The target is the Tol-pal system-associated acyl-CoA thioesterase from Colwellia.

Target sequence: MPNIKYDYPVRIYYEDTDAGGIVYHTNYLKFCERARTEWLRELNANQSFFLEQNIGLVVRRVEMDNTASAKLDDLLIVTSWISEFKRASLVFTQQISDENNKLICSVVVRIACVNLQLSKPCAIPEKILGALKRVS

Starting minibinder: SYDDLSKDAQLKYLLERSRALAESRGVSEETIQDILAFVATIFEEQGLGANDYKPVVDDWFELQ

A model of the two together, with the target as the first chain:
Amino acid sequence: MPNIKYDYPVRIYYEDTDAGGIVYHTNYLKFCERARTEWLRELNANQSFFLEQNIGLVVRRVEMDNTASAKLDDLLIVTSWISEFKRASLVFTQQISDENNKLICSVVVRIACVNLQLSKPCAIPEKILGALKRVS
Amino acid sequence: SYDDLSKDAQLKYLLERSRALAESRGVSEETIQDILAFVATIFEEQGLGANDYKPVVDDWFELQ
């Protein structure tokens, strides 16, 4: 089945830009993190769910390709999908585009499920596996 | 067969095979114990079939 995609809109504010009004590229990673957080929230996998399990979602690897600039007052869309789904980790592929579908940035993020007390990898909770599988 | 074993026996089976695989990778005993704990954690939370230990061990190395 095709991967389900999640769209998250981001308006560019002064705080996101350099003096010339161009987005600092590292801010694209913040926008991507917000998009993943809100998508997981919709899947009933919000922060409190993971904290109740003593689990953190830790970024292990980020690959980023910057193909165009964004500027002050642009409306960007972060489109996210799960491109790999394993027993203790997920890979998100995320693309940031402007309103004209011009690609700005592509990101691939590997996230590990980690037991916070032990600082060791652990299983994705069984309770949320069904929701993740349905969108993967 | 594996599926007929108790959960304790299934875990023992998985840990024995996981140890052998980890030993073949040449890692320390401390690392072997970390790998076995990881396999056990996955088994307890999600369950594992008889042949699922290998990709789980591989996943552990990938997450280092």

Every structure and binding effect described here is computed rather than measured.

Does the L48E variant show enhanced affinity over the starting design?

Result: No, predicted affinity is diminished. The binder's loop residue L48 rests against target R87. Glutamate turns that contact into a salt bridge, but binder Q46 loses a hydrogen bond to R87 and binder D59 loses its salt bridge to target K86. Those losses may outweigh the new charge pair.

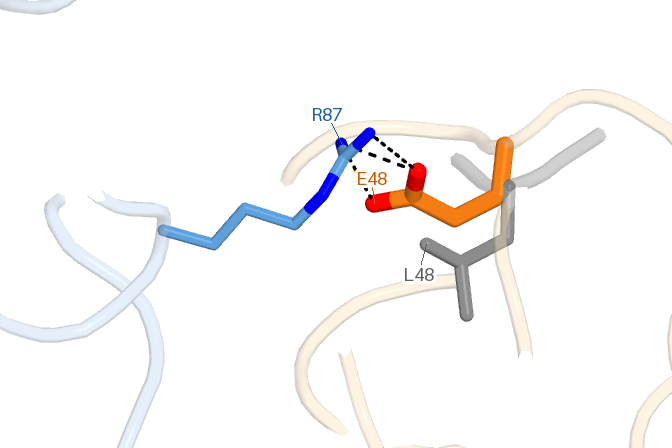
L48E beside target R87, with the old side chain in gray, the new one in orange and target residues in blue. Here and below, any dashes link polar atoms that lie close in one sampled model; the text follows the consensus of the predictions, so the two can differ.

Does D59E make this binder stickier to the target?

Result: Yes, it is predicted to be stickier. In helix 3, aspartate forms a salt bridge with target K86. Glutamate instead lies against target K86, R87 and A88, and hydrogen bonds to the backbone of R87, A88 and S89 and to the S89 side chain. Its extra carbon probably brings the carboxylate within reach of these groups. Binder L63 also gains contact with target S89 and A112, though binder E62 loses its salt bridge to target R110. This variant becomes the working design.

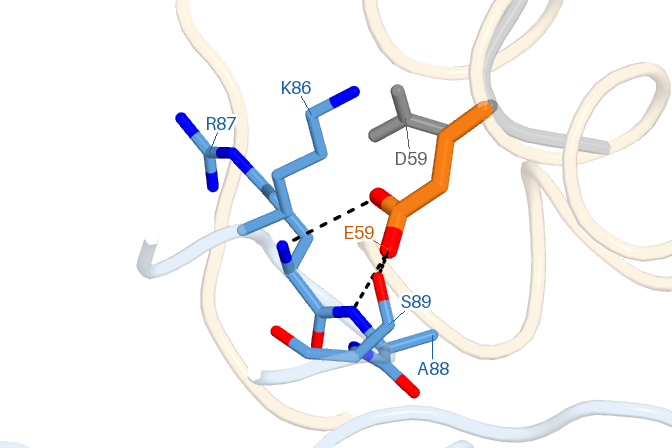
D59E with target K86, R87, A88 and S89.

Is this binder improved by E59M?

Result: It appears not; predicted binding worsens sharply. The variant cannot be placed reliably on the target. Methionine is long but has no carboxylate, so it presumably cannot sustain glutamate's hydrogen bonds.

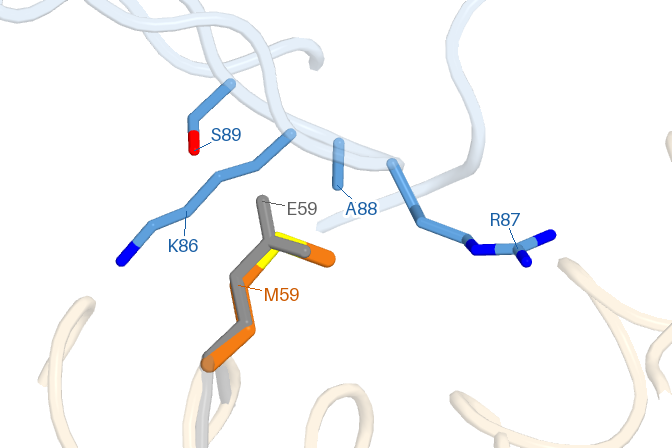
E59M, overlaid on the earlier design's pose, with target K86, R87, A88 and S89.

Should E62D be avoided?

Result: Not necessarily; it is predicted to be neutral. Either acid at this helix 3 position pairs with target K86, suggesting that charge matters more than length here. The working design keeps E62.

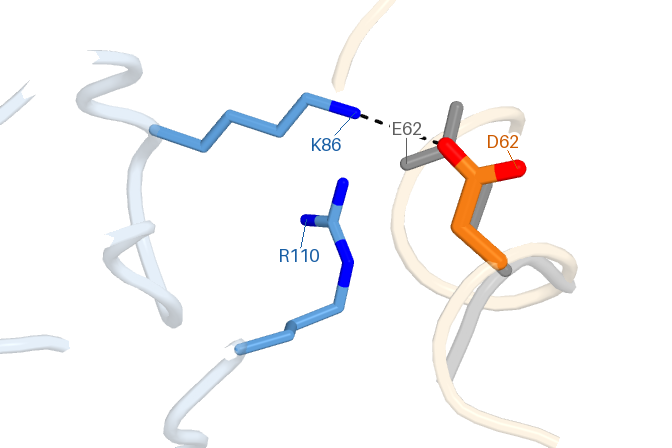
E62D with target K86 and R110.

Does Q46F leave binding intact?

Result: No, it impairs modelled binding. From helix 2, glutamine hydrogen bonds to the target's R87 side chain and the backbone of R87 and I124. Phenylalanine keeps the packing against target R87, A123 and L129 and adds E126, but cannot make those bonds. Binder G47 also loses its hydrogen bond to R87. Extra packing seems a poor trade for polar contacts here.

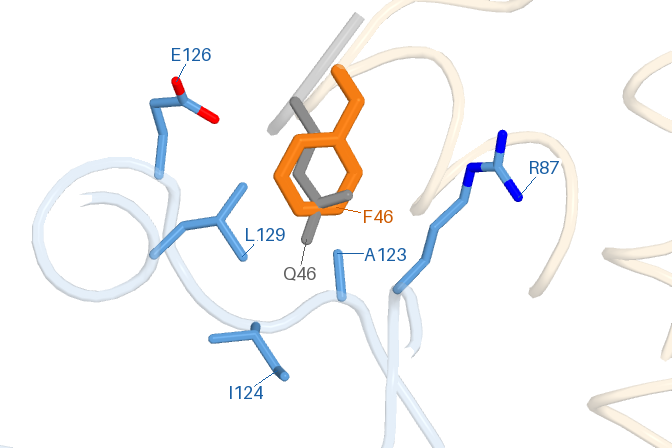
Q46F with target R87, A123, I124, E126 and L129.

Does the I42Y variant show enhanced affinity over the working design?

Result: No, computed affinity is greatly diminished. This helix 2 isoleucine nestles against target R87 and A123. With tyrosine, no dependable binding arrangement emerges, perhaps because the ring is too large for the space.

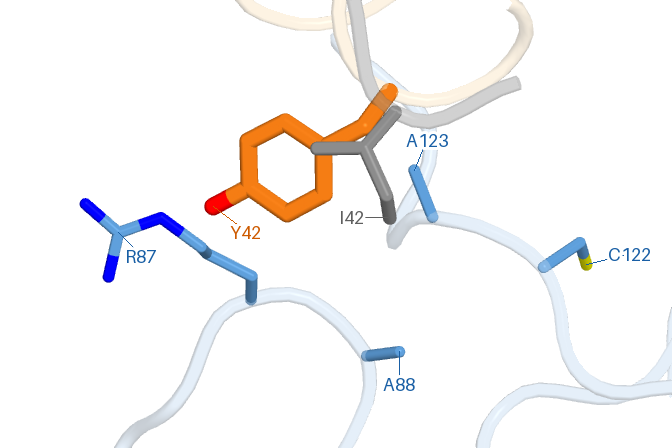
I42Y with target R87, A88, C122 and A123.

Does D52E make the binder stickier?

Result: Yes, stickier in the prediction. Both acids form a salt bridge from helix 3 to target R87, and binder L48 now loses its packing against that arginine. The longer side chain may pair at a better angle, but the contacts alone do not explain the gain. D52E joins D59E in the working design.

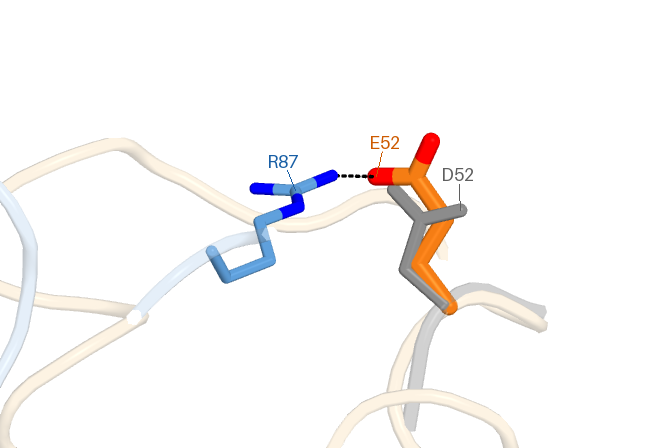
D52E with target R87.

Is the binder improved by L63Q?

Result: It appears not; predicted binding is far worse. At the end of helix 3, leucine sits against target S89 and A112. Glutamine keeps the backbone hydrogen bond to target R60 but leans on target P121 instead. Binder Q64 loses its own bond to R60, and binder E59 its packing against target R87. The patch seems to prefer a hydrophobic side chain.

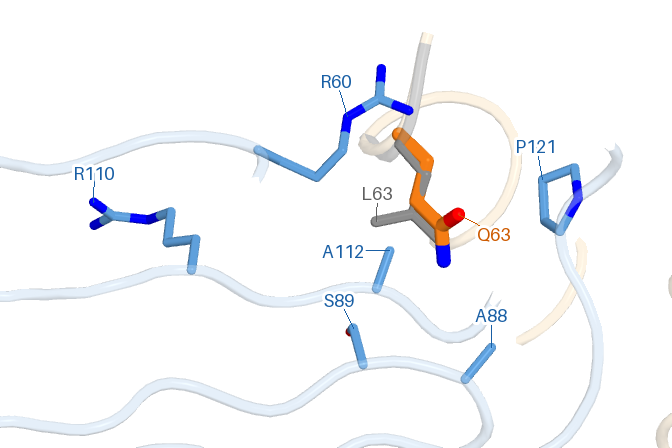
L63Q with target R60, A88, S89, R110, A112 and P121.

Should E45G be avoided?

Result: Yes, modelled binding drops. In helix 2, E45 lies along target A123, P125 and E126 and hydrogen bonds to the E126 backbone. Glycine only grazes E126, and binder F38 loses contact with target C122. Glycine's flexibility may also loosen the helix.

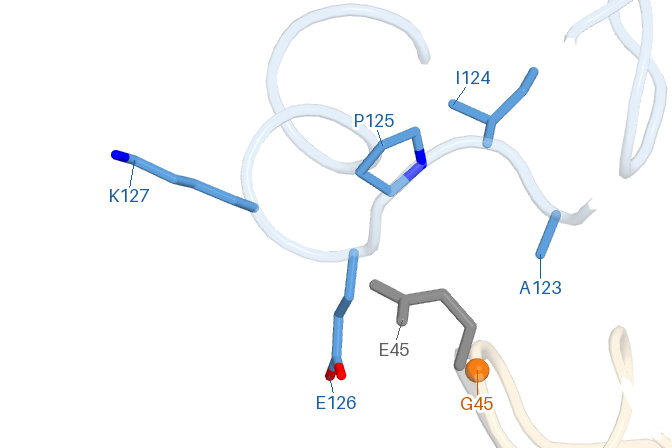
E45G with target A123, I124, P125, E126 and K127.

Does E45A leave binding intact?

Result: No, it is predicted to impair binding. Alanine just brushes target A123 and E126, and the hydrogen bond is gone. Since alanine suits helices well, the missing glutamate side chain is the likelier common cause of both losses at this position.

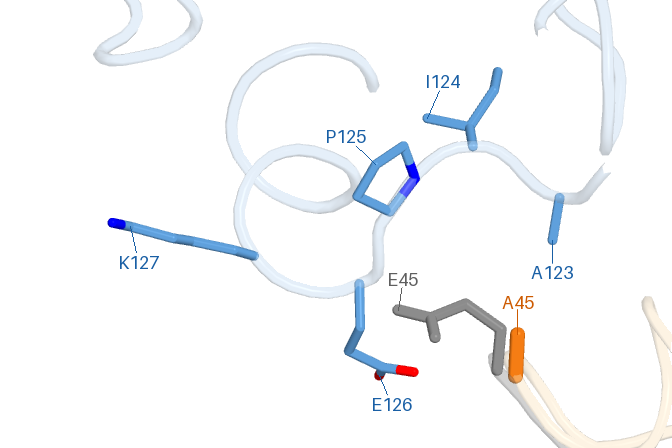
E45A with target A123, I124, P125, E126 and K127.

Does L48E enhance affinity now that the working design carries D52E/D59E?

Result: No, predicted affinity is again diminished. This time leucine and glutamate alike make only glancing contact with target R87, so the contacts offer no clear reason. Another negative charge in this already acidic binder might be unfavorable in both settings.

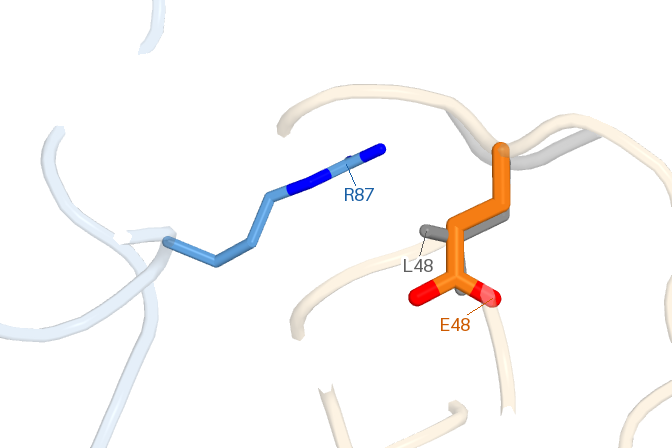
L48E with target R87.

Does F38R make the binder stickier?

Result: No, it is expected to be far less sticky. The phenylalanine in helix 2 covers a nonpolar patch formed by target A88, P121 and C122. The arginine variant yields no trustworthy model of the complex, plausibly because burying a charge there is costly.

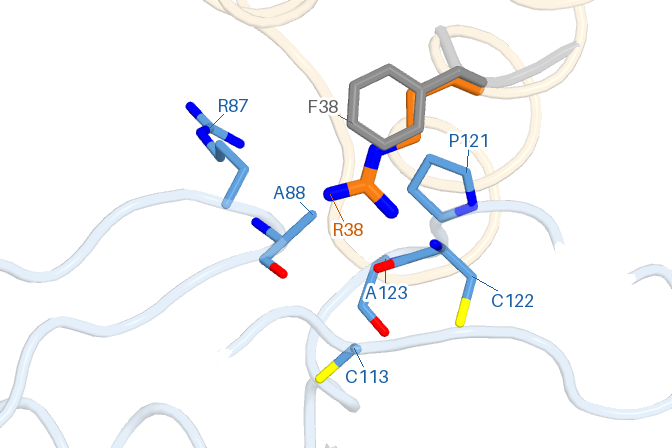
F38R, overlaid on the earlier design's pose, with target R87, A88, C113, P121, C122 and A123.

Is the binder improved by F38H?

Result: It appears not; computed binding worsens. Histidine stays against target P121 and adds a hydrogen bond to its backbone, but gives up A88 and C122. Elsewhere, binder V56 gains packing against target R87 while binder E59 loses it. A smaller, more polar ring seems to cover too little of the patch.

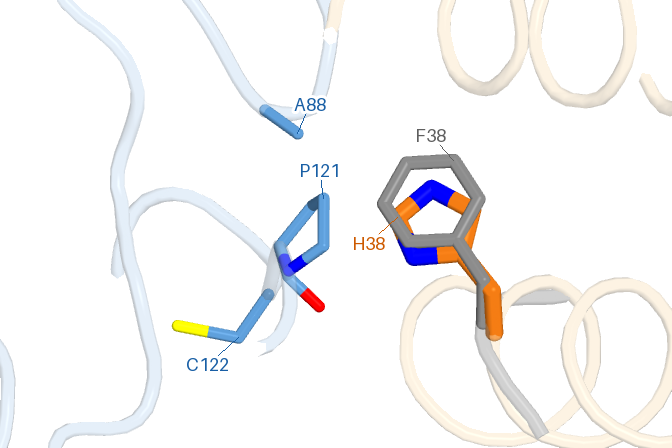
F38H with target A88, P121 and C122.

Should F38L be avoided?

Result: Yes, predicted binding drops steeply. Leucine reaches only C122 of the target patch, and binder E45 loses its hold on target A123, P125 and the E126 backbone. New packing by binder D34, W60 and L63 does not make up for this. Together, the mutations at position 38 suggest that a broad, flat ring matters as well as hydrophobicity.

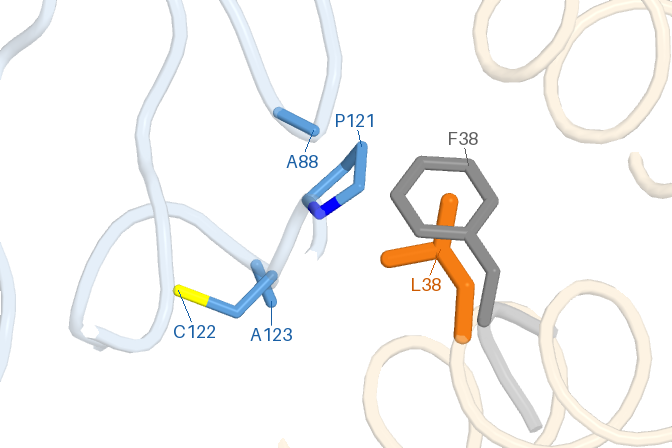
F38L with target A88, P121, C122 and A123.

Does D34E leave binding intact?

Result: No, it impairs predicted binding. The salt bridge from helix 2 to target K120 survives, but binder F38 slips off target C122. Accommodating the longer acid may shift the helix a little.

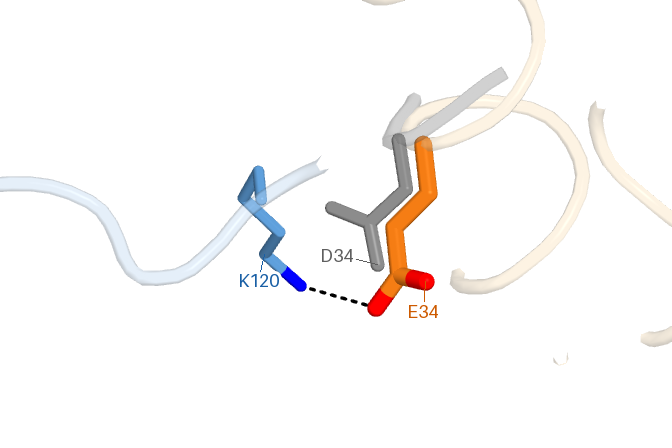
D34E with target K120.

Does the G47Y variant show enhanced affinity over the working design?

Result: No, modelled affinity is diminished. This loop position hydrogen bonds to target R87 through its backbone with either residue. Binder L48 regains its packing against R87, but binder F38 and Q46 lose theirs against target C122 and A123, respectively. The turn after helix 2 may depend on glycine's backbone freedom.

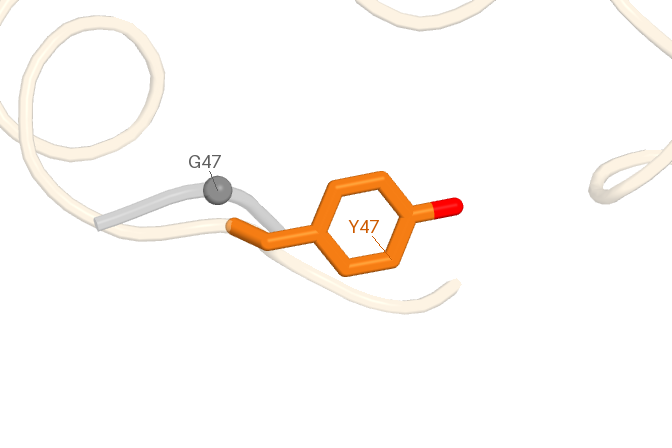
G47Y, with no target residue near enough to be drawn.

Does E59D make the binder stickier?

Result: No, it is predicted to be much less sticky. No reliable bound arrangement is found, which fits the idea that aspartate is too short for glutamate's hydrogen bonds to target R87, A88 and S89. The starting design does dock with D59, however, so the size of this loss, with D52E now present, is not fully explained.

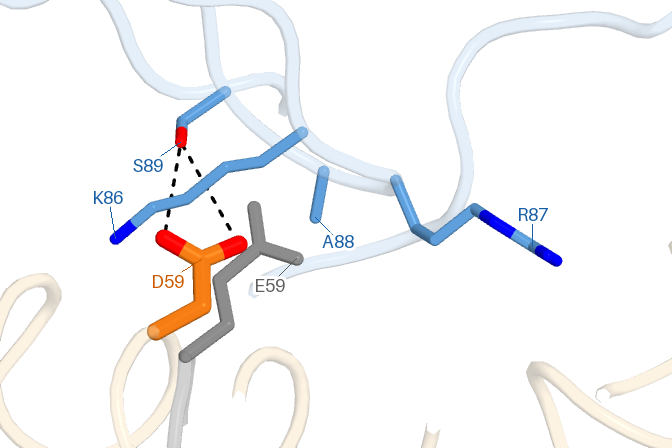
E59D with target K86, R87, A88 and S89.

Is the binder improved by T41D?

Result: It appears so; predicted binding strengthens. Threonine in helix 2 touches target C122. Aspartate keeps that contact and adds a hydrogen bond to the backbone of target A123, the likely source of the gain. The working design takes up T41D.

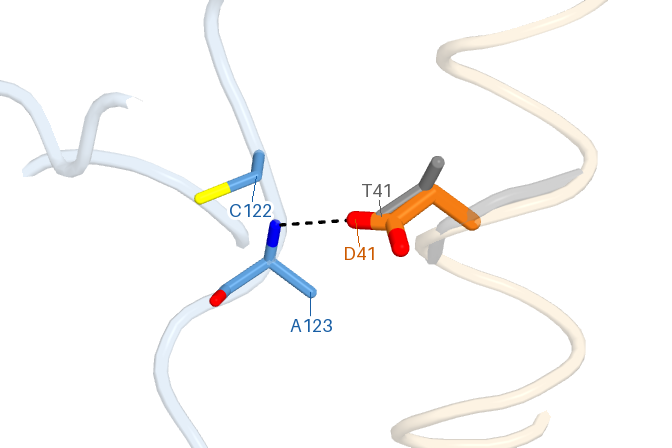
T41D with target C122 and A123.

The best design overall is T41D/D52E/D59E, which has a confidently modelled interface and is predicted to bind far better than the start.

Final sequence: SYDDLSKDAQLKYLLERSRALAESRGVSEETIQDILAFVADIFEEQGLGANEYKPVVDEWFELQ

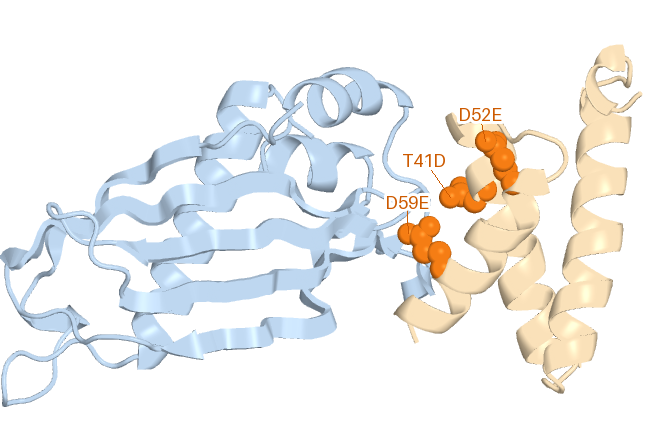
The whole final complex, with the target in pale blue, the binder in pale orange and the T41D/D52E/D59E side chains as orange spheres.

So what does this target want from a binder? The predictions favor polar side chains that reach the backbone of two target stretches, R87 to S89 and A123 to E126. Binder E59 serves the first, and seems to need both its length and its carboxylate. Binder D41, E45 and Q46 serve the second, with Q46 also linking to target R87.

They also favor acids opposite the target's positive charges, with length settled site by site: aspartate at binder position 34 for target K120, glutamate at 52 for target R87, and either at 62 for target K86. For nonpolar packing, the preferred binder residues are aromatic F38 over target A88, P121 and C122, compact I42 against target R87 and A123, and L63 against target S89, A112 and P121.

On the binder, the predictions argue against replacing F38 with a charged, polar or smaller residue, putting a bulky ring at 42, 46 or 47, trimming E45, shortening or neutralizing E59, making 63 polar, and placing glutamate at 48.